# Substitutions in a minibinder against a DUF4433 domain-containing protein

The target was a DUF4433 domain-containing protein from Alphaproteobacteria.

Target sequence: MKLYHYTQEIYLEKIMEDGFLRAEEIDSVIPNVVWLTSEKFVPNICRPQDHSVSPPRFSDVKFHRFVFDSRDSSIRRWAFFRRKIKGAREEIDALEGKALEMKDNPKKWYVAEVPLKVSAHESAQTDPDYNFFVEGSGAINFFAP

Starting binder sequence: SREELKAILRKALEEAKAKAGSPTVSLRQFRIYVLVDYMQSLWSLGYTAKEIREAQEEVKREE

Predicted structure:
């Protein structure tokens, strides 16, 4: 099964010069990993938003994707990997909750704990049926007093 | 610049308070709000996760 690492075009030159996709820090309590998905479109949670307008909307940025195989022994399902993370339950729940709110599917997330050698890359498309994201309802209430 | 980042994060902090329905939020709650709603945009502007984390601490201290 194909797995994809989605990245903005602005990062492509640096990635190609380095020759590797490296683990990225998204939060101090979630281990640094390389993120992959089986989704055929750029995950909506990965899309930057323009916060200069209210409500925010997606920024008009170009994406690319690197292609990998799910049989790679370095790649694991996020659903299994997350079970090993201690002290980050609120962060994980918020991330997955926001993704679900934006019509993404966290069950299709995969991670690698080691750098992945750059593979063939191609232009990536955002979901044509999800063109206008307004800020989600905030259905997950992790800020309860 | 660090000052531009902090200005964005002050706005994000006020949004986090409004969403929580509280005049205060913890540093952890502030970080979670930025993680899910701002991080991709801040990375797009060239800020690293470390810079964002440090600036959030500064913004909270000034509160």
């Amino acid at each position: 099964m194909k797995l994809y690492h989605y990245t903005q075009e602005i990062y492509l030159e640096k990635i190609m010069e380095d020759g590797f996709l490296r683990a990225e820090e998204i939060d101090s309590v979630i281990p640094n990993v390389v993120w992959l998905t089986s989704e055929k479109f750029v995950p909506n949670i990965c899309r930057p938003q323009d916060h200069s307008v209210s409500p925010p909307r997606f920024s008009d940025v170009k994406f690319h994707r690197f292609v990998f195989d799910s049989r790679d022994s370095s790649i694991r399902r996020w659903a299994f990997f997350r079970r090993k993370i201690k002290g980050a339950r609120e962060e994980i729940d918020a991330l997955e909750g926001k993704a679900l709110e934006m019509k993404d599917n966290p069950k299709k997330w995969y991670v690698a704990e080691v750098p992945l050698k750059v593979s063939a890359h191609e232009s990536a498309q955002t979901d044509p049926d999800y063109n206008f994201f307004v800020e989600g309802s905030g259905a997950i209430n992790f800020f309860a007093p | 610049s660090r000052e531009e980042l902090k200005a964005i994060l002050r706005k994000a902090l006020e949004e986090a308070k409004a969403k929580a329905g509280s005049p205060t939020v913890s540093l952890r709650q502030f970080r979670i709000y930025v993680l899910v709603d701002y991080m991709q945009s801040l990375w797009s502007l060239g800020y690293t996760a470390k810079e964002i984390r440090e600036a959030q601490e500064e913004v909270k201290r000034e509160e």

Binding was never measured; all structures and outcomes here are computed predictions.

## Trial 1: S41→A

The prediction was that S41→A, if tested, should bind about as well as the starting design. In the binder's second helix, S41 had hydrogen-bonded to the backbone of target Q49. Alanine lacks the hydroxyl and only grazed target P48, Q49 and H51, so that bond was probably worth little. Serine was kept.

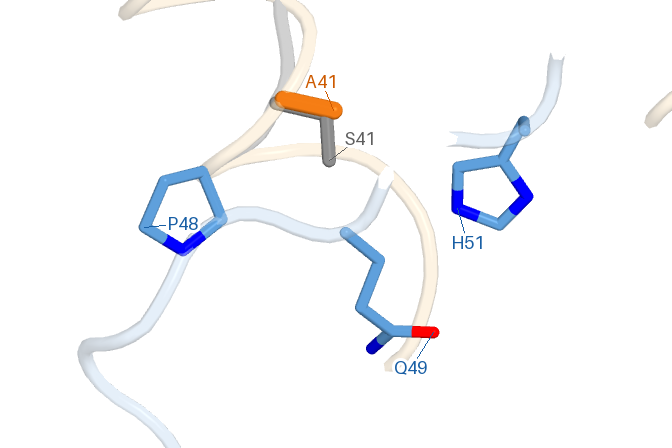
S41→A is shown with the old side chain in gray, the new one in orange, and target P48, Q49 and H51 in blue. Here and below, any dashes link polar atoms that lie close in one sampled model; the text follows the consensus of the predictions, so the two can differ.

## Trial 2: I32→F

The predicted change in binding for I32→F was a large decrease. Binder I32, also in helix 2, had rested against E90 and E91 on a target helix. With phenylalanine, the binder could not be placed reliably, perhaps because the rigid ring needed more room than that surface offered. Isoleucine stayed.

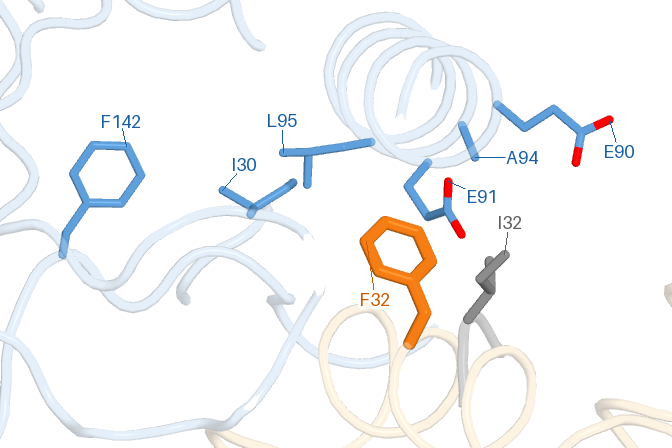
I32→F is shown with target residues including E90, E91, A94 and L95.

## Trial 3: R28→I

The R28→I form of the binder was predicted to grip the target far less tightly. From helix 2, R28 had formed salt bridges with target E90 and E91 and a hydrogen bond to the backbone of target G87. Isoleucine's side chain can make neither kind of interaction, and the variant had no dependable binding position. Arginine, apparently an anchor on this acidic patch, was retained.

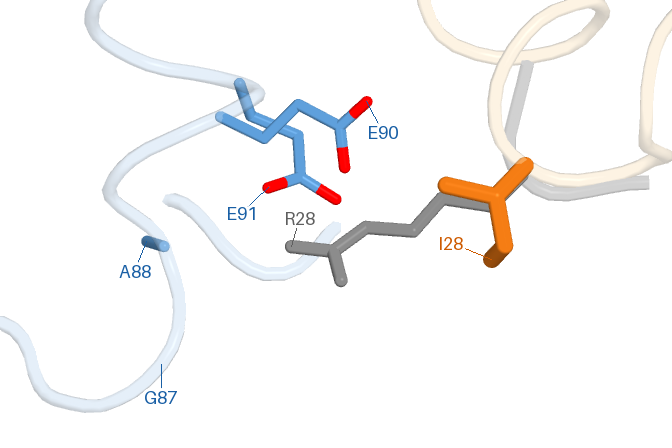
R28→I is shown with target G87, A88, E90 and E91.

## Trial 4: L35→V/A49→D

The computed affinity of L35→V/A49→D came out far behind the best design so far. In helix 2, binder L35 had lain against target loop residues I26 and D27, whereas the shorter valine made no lasting contact. In helix 3, binder A49 had touched target E25, which aspartate only brushed. Binder R28 also lost its salt bridge to target E90. Shorter reach or repulsion between acids could have been responsible, and both substitutions were dropped.

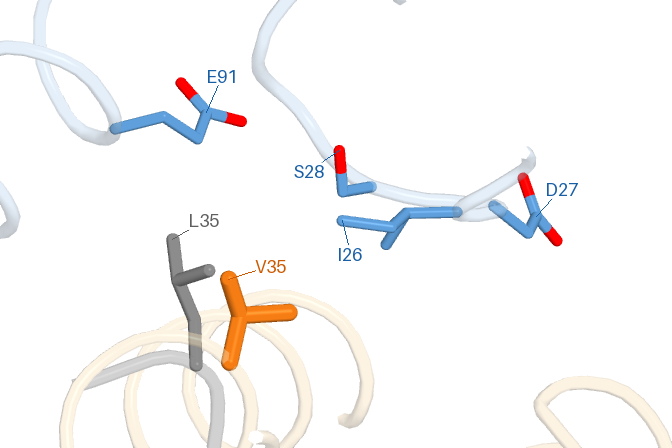
L35→V is shown with target I26, D27, S28 and E91.

## Trial 5: Q40→H/S44→H

Put to a test, Q40→H/S44→H was expected to finish about level with the best design so far. Both positions lie in helix 2. Binder H40 preserved the contact with target C46 and added a hydrogen bond to the backbone of target I45. Binder H44, like serine, bonded to target Q8 and touched P48, and it also reached target V61. The extra contacts brought no clear benefit, and the pair was left behind.

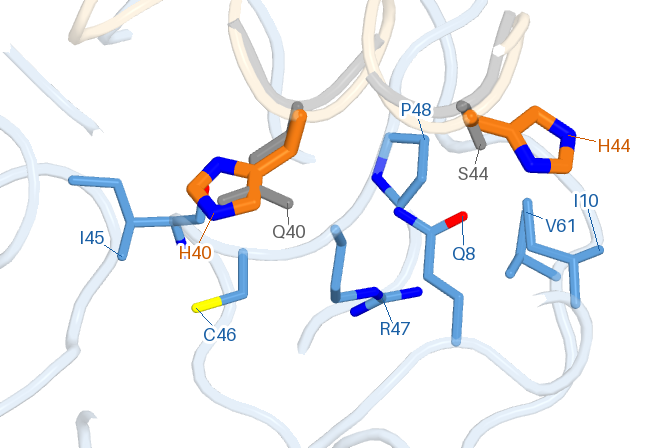
Q40→H/S44→H is shown with target residues including Q8, I45, C46, P48 and V61.

## Trial 6: A16→N

For A16→N, the modelled change in binding was negligible. Neither residue at this helix 1 position made sustained contact with the target, which probably explains why a larger, polar side chain was tolerated. Alanine remained.

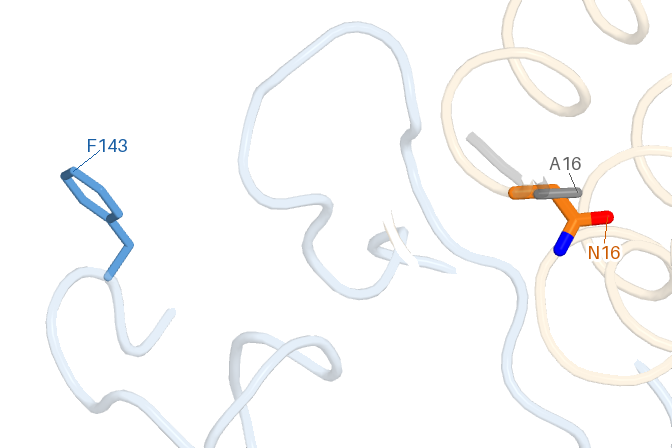
A16→N is shown with target F143.

## Trial 7: I32→M/L35→I

The I32→M/L35→I form was predicted to hold the target less tightly. Binder M32 touched target E91 and L95 instead of E90 and E91, while binder I35 kept target I26 but lost D27. The binder shifted, its R31 gaining a salt bridge to target D27 as its R28 lost the one to target E90. Both substitutions preserved hydrophobicity, suggesting that shape mattered at one or both positions. Neither was kept.

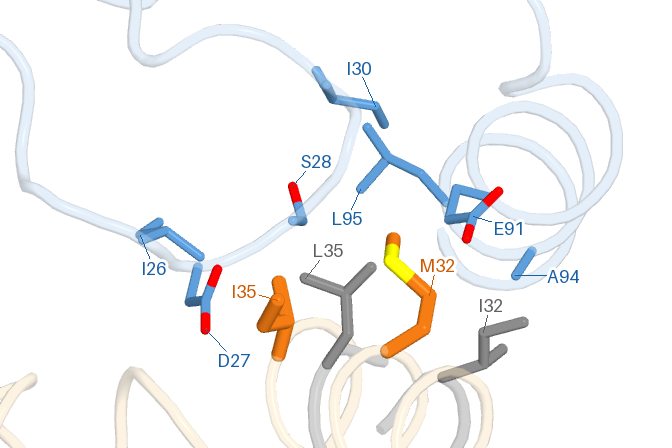
I32→M/L35→I is shown with target residues including I26, D27, E91 and L95.

## Trial 8: L35→Y/Y38→F

The modelled affinity of L35→Y/Y38→F fell far behind the best design so far. Binder Y35 met target I26 and L95 but no longer D27. Nearby in helix 2, F38 still leaned on target H51 but lost tyrosine's hydrogen bond to it. The binder moved, and its A49 parted from target E25. Added bulk, the missing hydroxyl or both may have been costly, and the pair was discarded.

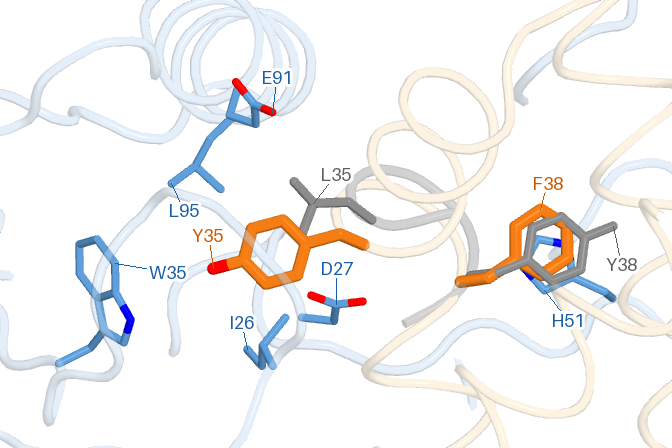
L35→Y/Y38→F is shown with target residues including I26, D27, H51 and L95.

## Trial 9: D37→Y

If tested, D37→Y was expected to roughly match the best design so far. In helix 2, D37 had formed a salt bridge with target K98 and, through its backbone, a hydrogen bond to target H51. Tyrosine gave up both and lay against K98 as the binder shifted. A negative charge therefore seemed dispensable here, but the substitution was not adopted.

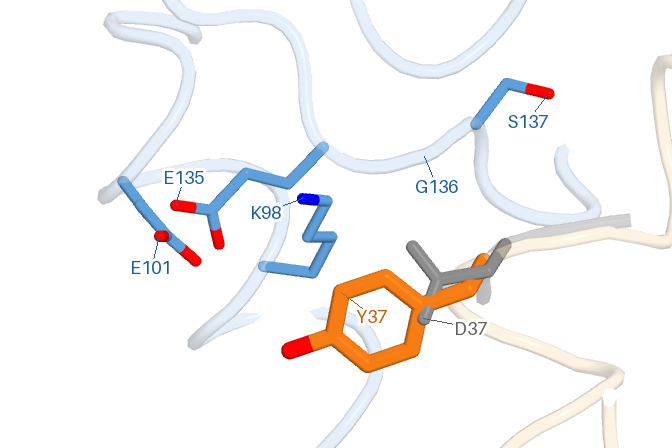
D37→Y is shown with target residues including K98, E101 and E135.

## Trial 10: I32→H/D37→P

The computed effect of I32→H/D37→P was a large decrease in binding. Binder I32 had contacted target E90 and E91, and binder D37 had paired with target K98, but the variant's placement was too uncertain to assign contacts. Histidine may have fitted poorly, or proline, which lacks a backbone amide hydrogen, may have disrupted helix 2. Neither went forward.

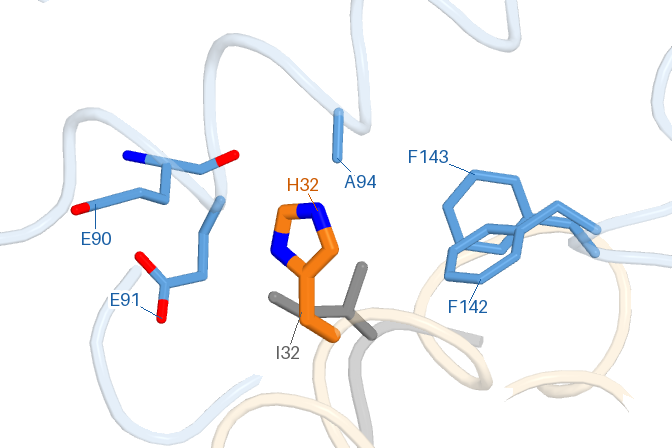
I32→H is shown with target residues including E90, E91 and A94.

## Trial 11: F30→K/I32→D

The F30→K/I32→D binder was predicted to grip far more weakly, and no credible bound arrangement emerged. Aspartate in place of binder I32 would put a negative charge beside target E90 and E91. F30, in helix 2, had made no consistent target contact, though replacing it could have disturbed the binder's own fold. These possibilities could not be separated, and both substitutions were dropped.

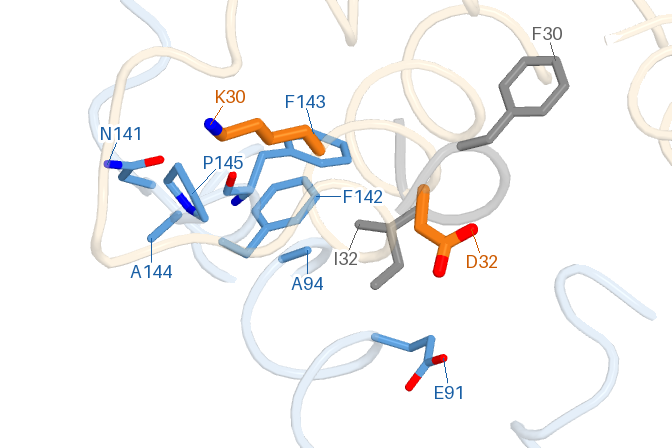
F30→K/I32→D is laid onto the earlier design's pose, with target residues including E91, A94, F142 and F143.

## Trial 12: L35→F/S41→G

In predicted affinity, L35→F/S41→G came out behind the best design so far. Like tyrosine, binder F35 kept target I26 and exchanged D27 for L95. Binder G41 lost the hydrogen bond to target Q49. Alanine had lost that bond harmlessly, so the ring's bulk or glycine's tendency to loosen helices seemed a likelier cause. The pair was set aside.

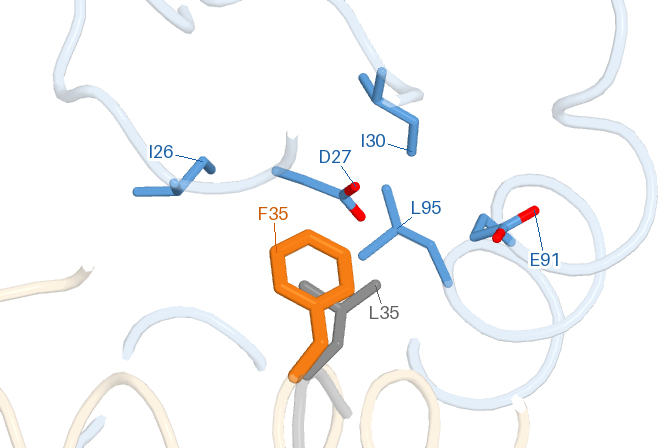
L35→F is shown with target residues including I26, D27 and L95.

## Trial 13: Q29→N

A test of Q29→N was predicted to find it about level with the best design so far. In helix 2, Q29 had no regular partner on the target, whereas the shorter asparagine touched target F143. This contact apparently added little, and glutamine stayed.

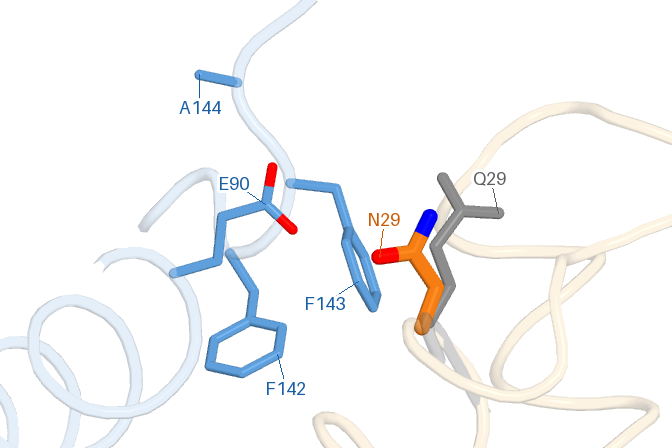
Q29→N is shown with target E90, F142, F143 and A144.

## Trial 14: Q40→R

Computed binding showed essentially no change for Q40→R. Arginine rested against target C46 as glutamine and histidine had, suggesting that this position accepted varied polar side chains. The new charge found no salt bridge, and the starting design remained the best design so far.

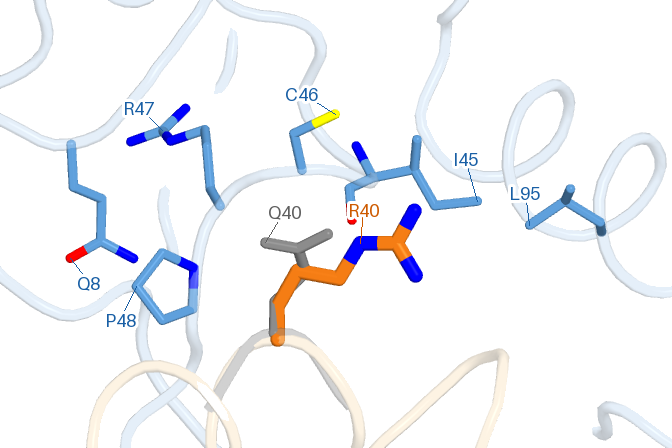
Q40→R is shown with target residues including I45, C46 and R47.

## Trial 15: W43→F

The W43→F form was predicted to grip the target more tightly. In helix 2, W43 had lain against target E25 and I26 while its backbone hydrogen-bonded to target Y11. Phenylalanine kept the backbone bond and the I26 contact but left E25. The smaller, nonpolar ring may have fitted better beside I26, although the contacts alone did not explain the gain. This variant became the best design so far.

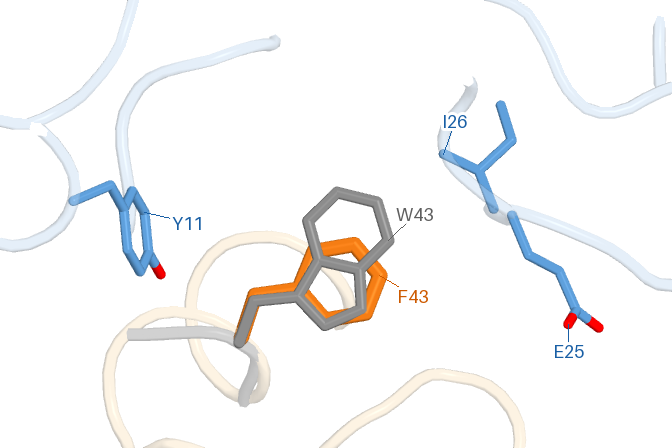
W43→F is shown with target Y11, E25 and I26.

## Trial 16: K11→E/L35→Y

The modelled affinity of K11→E/L35→Y came out far behind the W43→F design on which it was built. In helix 1, glutamate lost the hydrogen bond from binder K11 to the backbone of target H51. Binder Y35 again traded target D27 for L95, while binder R28 separated from target E90, and binder A49 from target E25. A repeated setback cast suspicion on tyrosine, though it was never tried alone. Neither substitution was retained.

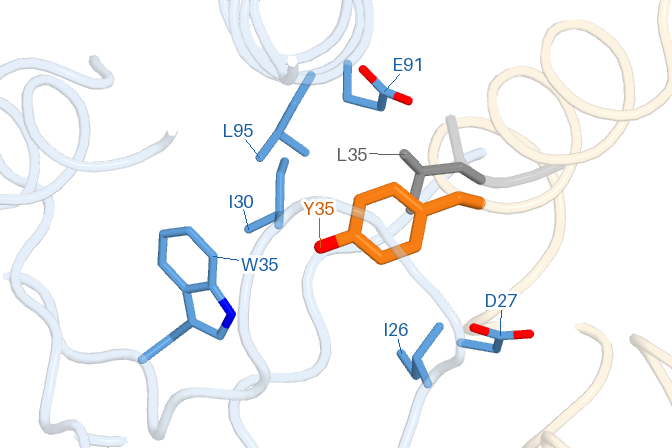
L35→Y is shown with target residues including I26, D27, E91 and L95.

## Trial 17: D37→N/L42→I

If tested, D37→N/L42→I was expected to come out ahead of the best design so far. Binder N37 replaced the salt bridge to target K98 with a hydrogen bond and lost the backbone bond to target H51. At position 42 in helix 2, neither residue steadily touched the target. A neutral amide may have been easier to strip of water, or isoleucine may have altered the binder's internal packing, so neither could take sole credit. Both were carried forward.

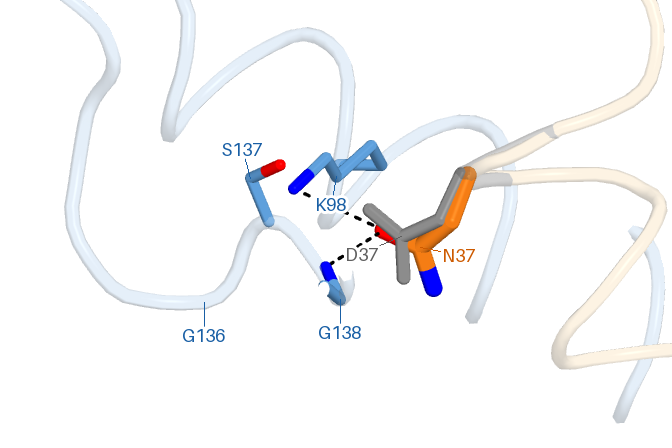
D37→N is shown with target K98, G136, S137 and G138.

## Trial 18: L35→P

For L35→P, the predicted change in binding was a large decrease from the best design so far. Leucine had nestled against target I26 and D27, but the proline variant could not be positioned with any certainty. Proline probably both removed that packing and distorted helix 2. Leucine was kept.

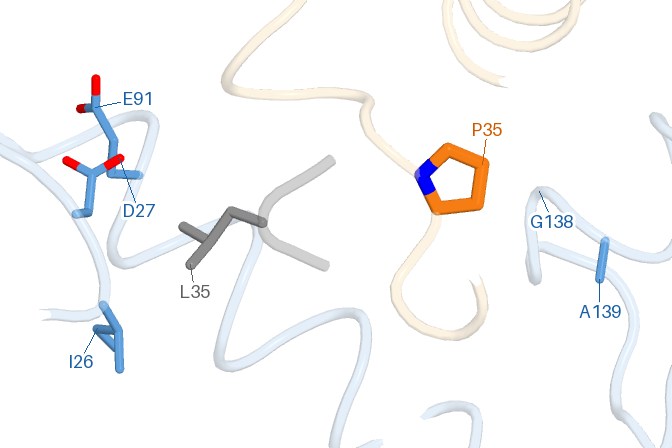
L35→P is laid onto the earlier design's pose, with target residues including I26, D27 and E91.

## The design with D37→N/L42→I/W43→F

The best design overall carried D37→N/L42→I/W43→F. It was predicted to bind far better than the starting design, and its interface was modelled with confidence.

Final binder sequence: SREELKAILRKALEEAKAKAGSPTVSLRQFRIYVLVNYMQSIFSLGYTAKEIREAQEEVKREE

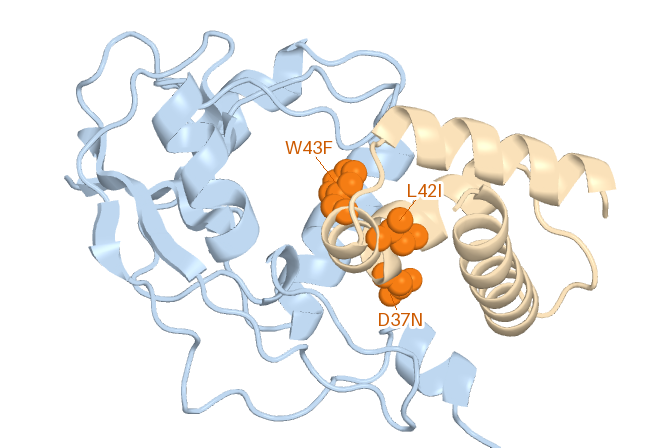
The final complex is shown with the target in pale blue, the binder in pale orange and the D37→N/L42→I/W43→F side chains as orange spheres.

## What the predictions favored

The predictions favored an interface carried by binder helix 2. They called for arginine at position 28 against target E90 and E91, with medium-sized aliphatic side chains nearby: isoleucine at 32 against those same glutamates, and leucine at 35 against target I26 and D27. Phenylalanine was preferred to tryptophan at 43, beside target I26. Neutral asparagine at 37, facing target K98, was favored together with isoleucine at 42.

The final model also kept binder V36 against target A94 and K98, binder Y38 against target H51, and binder A49 and R53 at target E25, though none was varied alone. Binder positions 16, 29, 40 and 44 tolerated the substitutions tried, and 41 accepted alanine.

The predictions argued most directly against a hydrophobic replacement for binder R28, a bulky ring at 32 and proline within helix 2. Every other replacement at 32 or 35 also fared worse, although always alongside another substitution, so even conservative changes there deserved caution.